# Reshaping a nanobody's interface with a Halococcus DUF5615 domain-containing protein

Target: MAYRILCDENVDPHTVQYLEREGHEAIHVGQALALGVDDHEVAAYAHENEMVILTNDTDFLDPSLHPDRTVLFYTNNRIPAYELAALVAELTEYYPSQNDLPDELYLAEKNG

Starting nanobody: EVQLVESGGGLVQAGGSLRLSCVASGIPIRLFRMAWYRQPPGNERDWVATIAGDDTDYADSVKGRFTVSRDNAKNTLYLQMNSLEPEDTATYYCWDRVHDIWGQGTLVTVSS

Co-folded model of the target and the binder:
């Protein structure tokens, strides 16, 4: 039921703790690697550690960068961390296992 | 399982407008990359418009005349078609790119 999630550089770091409260494993790229690392290095880390990527960066939607890991993409840069984590948590209603996730999903607010 | 049903097609005079609907069942389409395609009589399917998250994109032939949108509460994708031309005559299909699922299509005929 739990996902393993790598939160990209621009994700509010508080999102990690909210994701963990929802039962996911989560780490921010600033903790796992460093801020400002190359997108290819982020994708490689996610691949090696079997993590989905949570990001607002369209570069991760390129299959050549992340061909076999799910990208959870959001566009609202002002979304509160707890709300972003809640959108991720909702996915388990439709995709109970991380292996069920398609290659990309868009996290849009239900009422936005 | 995702199912898509298009509606709203019909006969319209050149210069007129139509709004197509694509009602989805199953998983909320706000999560997906969705597209409109059209198949003119005797021709192959051509891409018309895409919506993913908050991003939209259009074929050059329809820019400024067509608008794709989504109503998350109704789980429905729309294509607003304005300033219709006889060349817009086609069967219009919605497509869930994430699961590779097509609707059955709705016919639009634009008469001069």
């Amino acid at each position: 039921m739990a996902y393993r999630i790598l939160c990209d550089e621009n994700v509010d770091p508080h999102t990690v703790q909210y994701l963990e409260r929802e039962g996911h494993e989560a780490i921010h790229v600033g903790q796992a690697l460093a801020l400002g690392v190359d997108d290819h290095e982020v994708a490689a880390y996610a691949h090696e550690n079997e993590m989905v990527i949570l990001t607002n960066d369209t570069d991760f939607l390129d299959p050549s960068l992340h061909p076999d890991r799910t990208v959870l993409f959001y566009t609202n840069n002002r979304i509160p961390a707890y709300e972003l984590a809640a959108l991720v948590a909702e996915l388990t209603e439709y995709y109970p296992s991380q292996n069920d996730l398609p290659d990309e999903l868009y996290l849009a607010e239900k009422n936005g | 399982e995702v199912q898509l049903v298009e509606s709203g097609g019909g006969l319209v005079q050149a210069g007129g407008s139509l709004r197509l609907s694509c009602v989805a069942s199953g998983i909320p389409i706000r999560l997906f990359r969705m597209a409109w395609y059209r198949q003119p009589p005797g021709n192959e399917r051509d891409w018309v418009a895409t919506i993913a998250g908050d991003d939209t994109d259009y074929a050059d032939s329809v820019k400024g005349r067509f608008t794709v949108s989504r109503d998350n509460a109704k789980n429905t994708l729309y294509l607003q078609m304005n300033s219709l031309e006889p060349e817009d005559t086609a069967t219009y299909y919605c497509w869930d790119r994430v699961h590779d699922i097509w609707g059955q299509g709705t016919l639009v005929t634009v008469s001069s």

The site combined a target helix (L87, E90, L91, Y94), a strand (E104, L105, Y106) and loop residues including T75, Y95, P102 and A108 to K110. The nanobody's CDR1 spanned helix and strand, with CDR2 near T75 and Y106, and CDR3 near Y95, P102 and E104. Numbering is sequential along each chain, and all mutations are in the nanobody.

Every structure and binding outcome here was computed rather than measured.

## The target strand and its neighbours

R33->F/A52->G was predicted to be severely damaging. In the starting design, CDR1's R33 formed a salt bridge with target E104 and a hydrogen bond to Y106, while CDR2's A52 rested against that tyrosine. Phenylalanine cannot supply those polar bonds and glycine has no side chain to pack, but the variant could not be placed reliably, and neither mutation can be singled out.

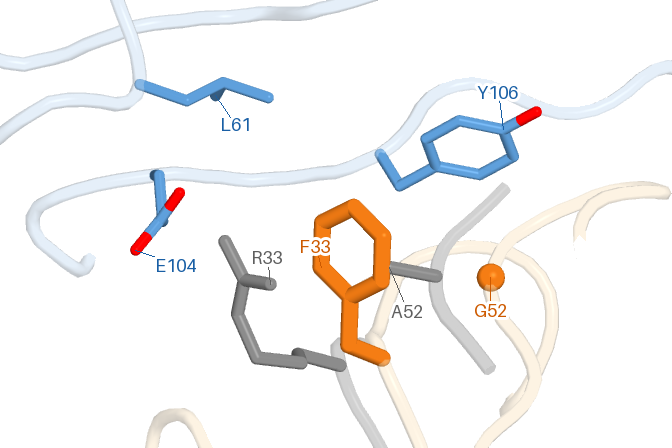
R33->F/A52->G near target L61, E104 and Y106, with old side chains gray, new ones orange and target residues blue. Dashes in these pictures mark polar contacts in a single prediction; the description keeps to bonds found in a majority of the models.

With G53->L in CDR2, predicted binding was greatly reduced. The glycine had only grazed target Y106, and the leucine variant gave no trustworthy complex. This turn may lack room for a large side chain, or may need glycine's backbone flexibility.

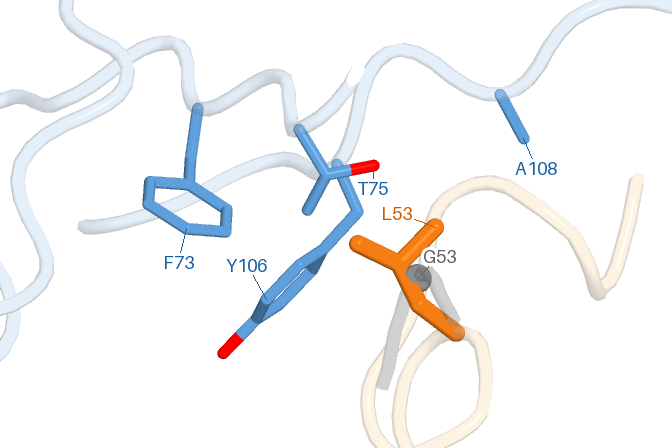
G53->L beside target F73, T75, Y106 and A108.

L31->F/D57->E made the modelled interaction stronger and became the running best. In CDR1, F31 kept leucine's packing against target L91 and its backbone hydrogen bond with Y106, and also reached E90 and L107. Binder R30 gained contact with target A108, and framework N72 with target E109 and K110. The larger ring plausibly filled the space between helix and strand better. CDR2 position 57 made no lasting contact either way, though the mutations were not separated here.

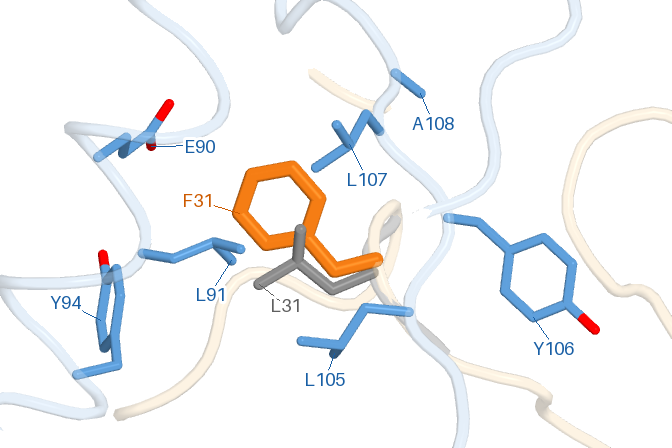
L31->F among target E90, L91, Y94, Y106 and L107.

V98->T in CDR3 was predicted to be advantageous and was carried forward. Both residues lay against target P102, so the contacts do not explain the gain. Threonine keeps valine's branched shape, and its hydroxyl may suit a partly exposed position.

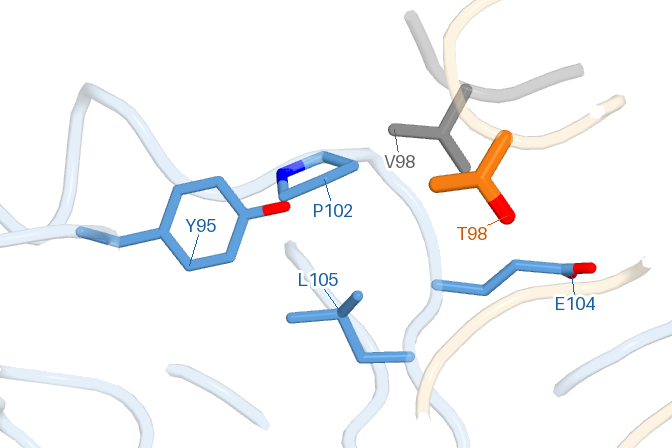
V98->T near target Y95, P102, E104 and L105.

## CDR1 along the target helix

The modelled interaction got much weaker with I27->N/P28->T/R30->A. Binder I27 had covered target Y94 and Y95, P28 had leaned on Y94, and R30 had paired with E90 and hydrogen-bonded to the A108 backbone. No dependable binding mode emerged, perhaps because hydrophobic packing and a charge pair were removed together.

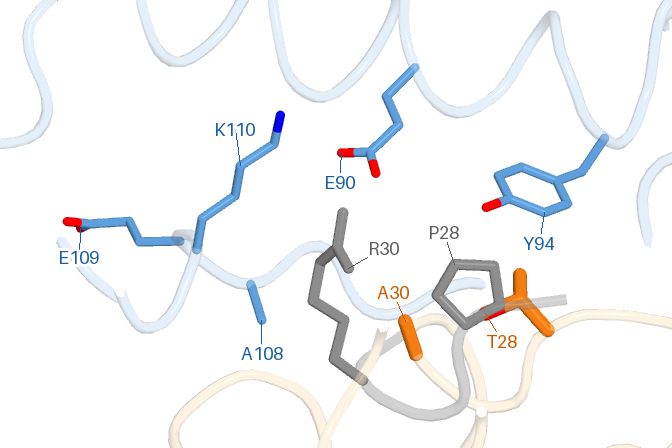
R30->A and P28->T near target E90, Y94, A108 and K110.

G26->P/I27->V left predicted binding essentially unchanged and was not kept. Position 26 still only brushed target Y94, and V27 still met both Y94 and Y95, suggesting that a smaller hydrophobic residue can serve there. Elsewhere, binder R97 gained a salt bridge to target E104, while binder F32 lost its packing against L105.

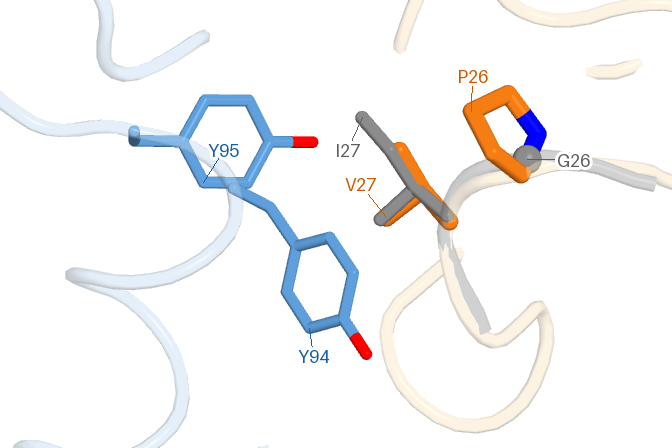
G26->P/I27->V beside target Y94 and Y95.

For F31->S/G53->V/R97->T, predicted binding was sharply reduced, and no reliable complex was obtained. Serine removed the ring lying against target E90, L91 and L107, and valine added bulk in place of the CDR2 glycine. Either seems a likelier cause than losing R97, which made only marginal contact with target E104 in the running best.

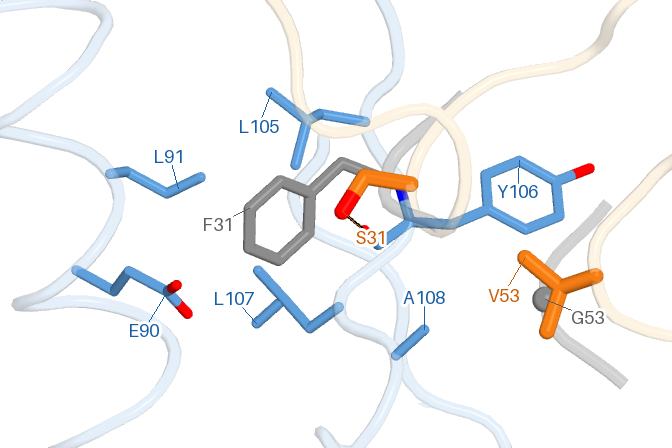
F31->S and G53->V near target E90, L91, Y106 and L107.

R30->Q/F31->L weakened the modelled interaction. Neutral Q30 lost the salt bridge to target E90 and the bond to the A108 backbone. L31 held on to target L91 and Y106 but no longer reached E90 or L107, and binder N72 lost its contacts too. Both the missing charge and the smaller side chain could have contributed.

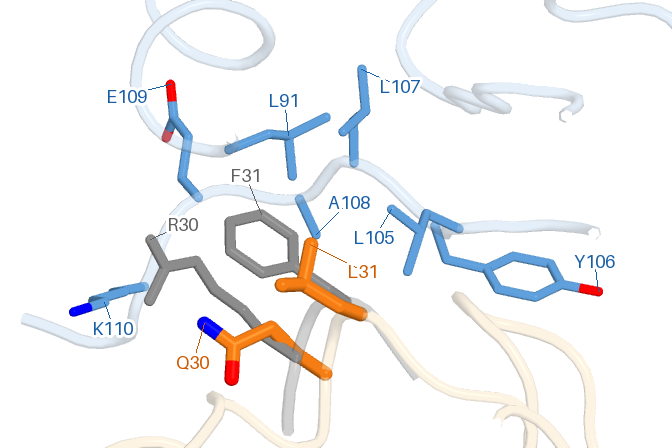
R30->Q/F31->L near target L91, Y106, L107, A108 and K110.

## Around target Y106 and T75

A52->Q was predicted to be damaging. Glutamine still lay against target Y106, but the hydrogen bond from binder D54 to target T75 disappeared and binder N72 rearranged its contacts. The longer side chain may have nudged CDR2 out of position.

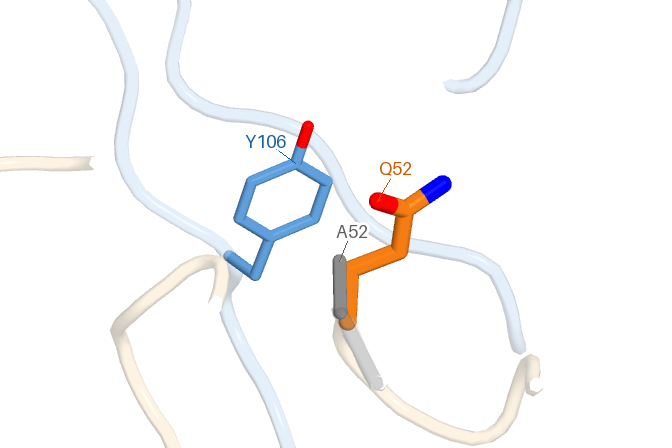
A52->Q beside target Y106.

D55->S, also in CDR2, was predicted to be tolerated, and the running best stayed as it was. Neither residue engaged the target consistently, which probably explains why removing the charge mattered little.

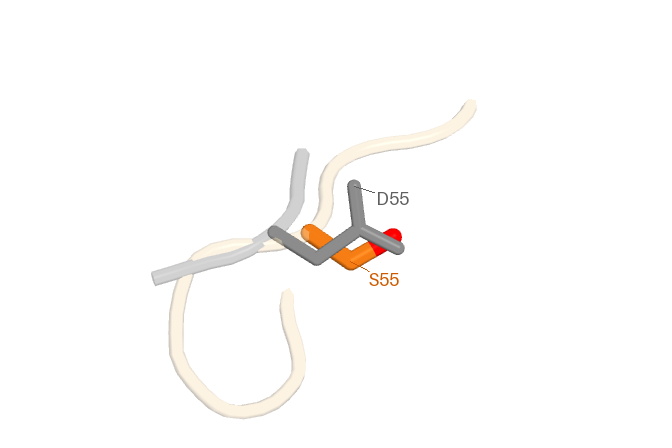
D55->S, with no target residue close enough to be drawn.

Predicted binding was reduced by R33->Y. Tyrosine packed against target Y106 but gave up arginine's hydrogen bond to it and the salt bridge with E104. The nanobody shifted, with F31 trading target E90 for Y94 and L105, and R30 losing its packing against A108 and K110. This single mutation suggests that aromatic packing cannot replace arginine's polar bonds to the strand.

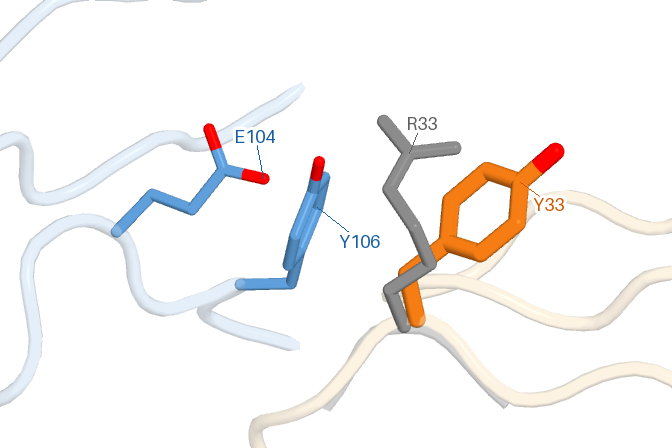
R33->Y beside target E104 and Y106.

## The junction of helix and strand

R30->Y/F31->L/R33->M made the modelled interaction far weaker. Y30 lay against target L87, E90, A108 and K110, but offered E90 a hydrogen bond in place of a salt bridge. L31 lacked the backbone bond to target Y106, and M33 kept only packing against that residue. The new contacts apparently could not offset these losses, which included the charge pairs with E90 and E104.

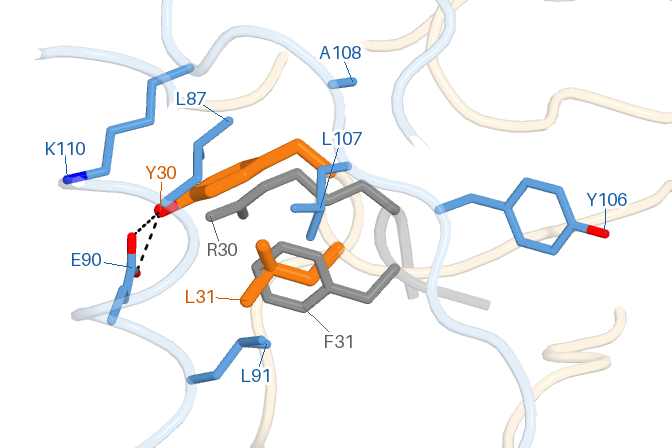
R30->Y and F31->L among target L87, E90, L91, Y106 and A108.

F31->D/D54->V was predicted to be highly damaging, and no convincing complex formed. Aspartate put a negative charge where the ring had met target L91 and the acidic E90, probably a poor match for both. Valine also could not make D54's side-chain hydrogen bond to target T75.

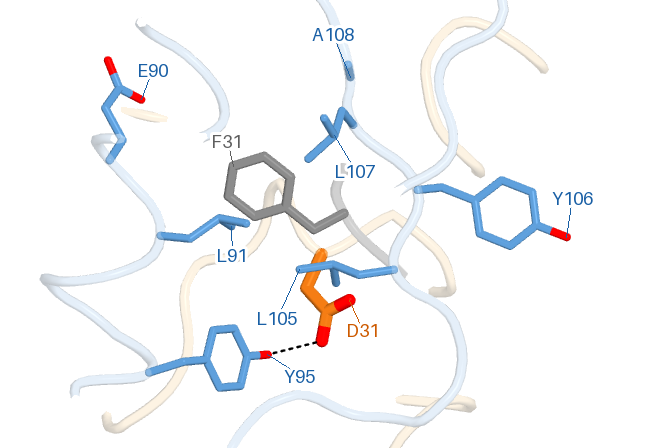
F31->D near target E90, L91, Y106 and L107.

With R30->L/F31->V/G53->M, predicted binding fell steeply. The variant removed the charge partner of target E90, shrank the side chain against L91 and replaced the glycine near Y106. Its placement was too uncertain to show which change mattered most.

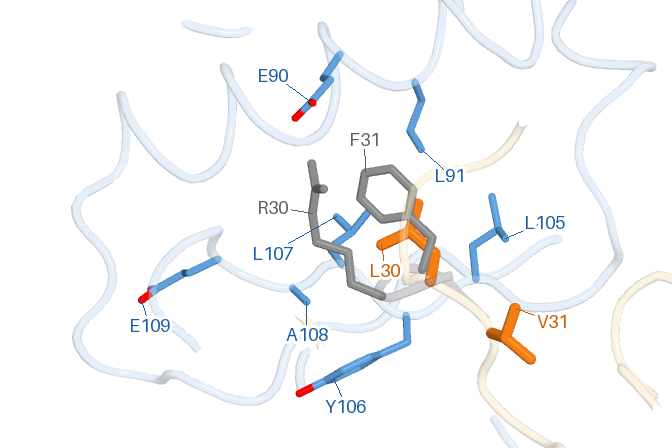
R30->L and F31->V near target E90, L91, Y106 and A108.

## The face formed by Y94, Y95 and L105

I29->L/F32->L/R97->H improved predicted binding and became the running best. Position 29 had no stable target contact before or after. L32 only skimmed target Y95, L105 and Y106, whereas F32 had packed against L105, and H97 lost arginine's faint contact with E104. Meanwhile, binder F31 exchanged target L107 for Y94, and N72 moved its hydrogen bond to the target's K110 backbone. The direct contacts do not explain the gain, although the loops may have settled more comfortably.

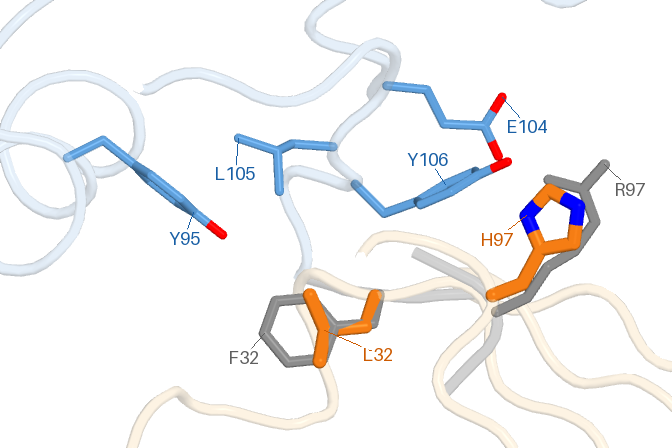
F32->L and R97->H near target Y95, E104, L105 and Y106.

The modelled interaction got weaker with G26->D/I27->T/T98->S. T27 kept target Y95 but lost Y94, while D26 remained at the fringe of Y94 and S98 still met P102. Reduced hydrophobic cover of Y94 is a plausible cause, though it was not isolated.

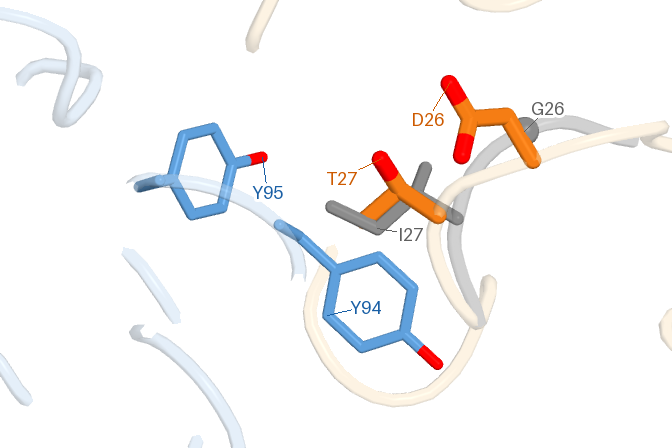
G26->D and I27->T beside target Y94 and Y95.

I27->W/L32->V/G53->R was predicted to be very damaging. W27 still contacted target Y94 and Y95, and V32 remained peripheral. R53 pressed against target T75, while binder D54 lost its hydrogen bond there and F31 moved from Y94 back to L107. The result fits the earlier cost of replacing G53, but the other mutations may share responsibility.

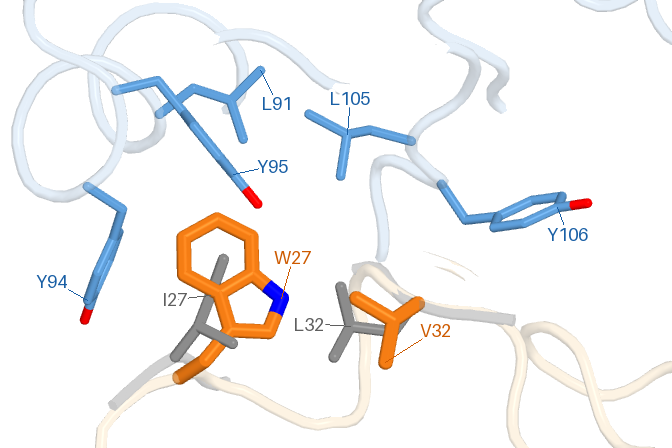
I27->W and L32->V near target L91, Y94, Y95 and L105.

F31->L/L32->F/A52->M greatly reduced predicted binding. L31 kept target L91 and the backbone bond to Y106 but lost E90 and Y94. F32 regained packing against target L105, and M52 still rested on Y106. A smaller residue at 31 and a bulkier one at 52 are both plausible causes, given the earlier variants.

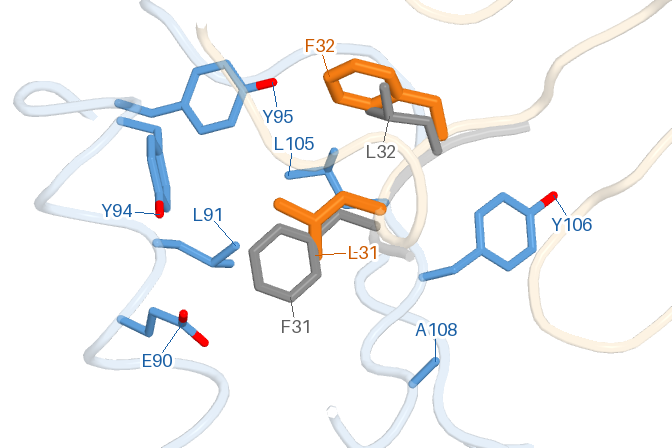
F31->L and L32->F among target E90, L91, Y94, L105 and Y106.

## The whole interface

The best design overall carried I29->L/L31->F/F32->L/D57->E/R97->H/V98->T. Its predicted binding was much improved over the start, and its interface was modelled with confidence.

Final nanobody: EVQLVESGGGLVQAGGSLRLSCVASGIPLRFLRMAWYRQPPGNERDWVATIAGDDTEYADSVKGRFTVSRDNAKNTLYLQMNSLEPEDTATYYCWDHTHDIWGQGTLVTVSS

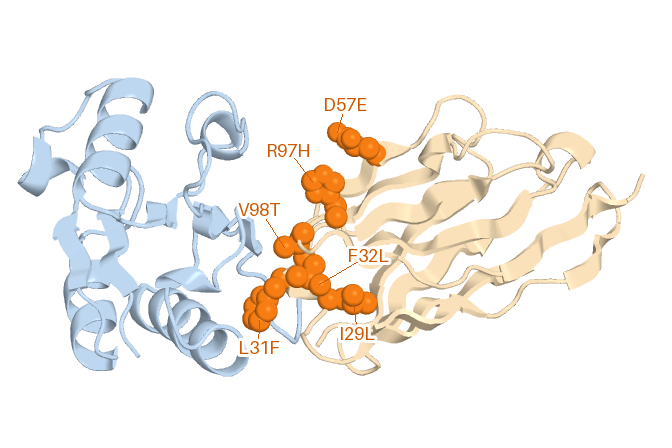
The final complex, with the target pale blue, the binder pale orange and side chains that differ from the start as orange spheres.

Against this target, the predictions favor a CDR1 with an aromatic residue flanked by positive charges. Binder F31 sits against target E90, L91 and Y94 while its backbone bonds to Y106, and R30 and R33 pair with target E90 and E104, respectively. A modest hydrophobic residue at 27, isoleucine or valine, covers target Y94 and Y95, with P28 also resting on Y94.

In CDR2, they favor small residues, A52 and G53, beside target Y106, with D54 bonding to T75. In CDR3, threonine is preferred to valine at 98 against target P102, and H99, which was never varied, bonds to Y95. Position 55 appears more forgiving.

The changes to avoid, according to the predictions, are added bulk at 52 or 53 and loss of arginine at 33, each supported by a single mutation. Variants with several mutations also argue against smaller or polar residues at 31, polar residues at 27 and removing the charge at 30.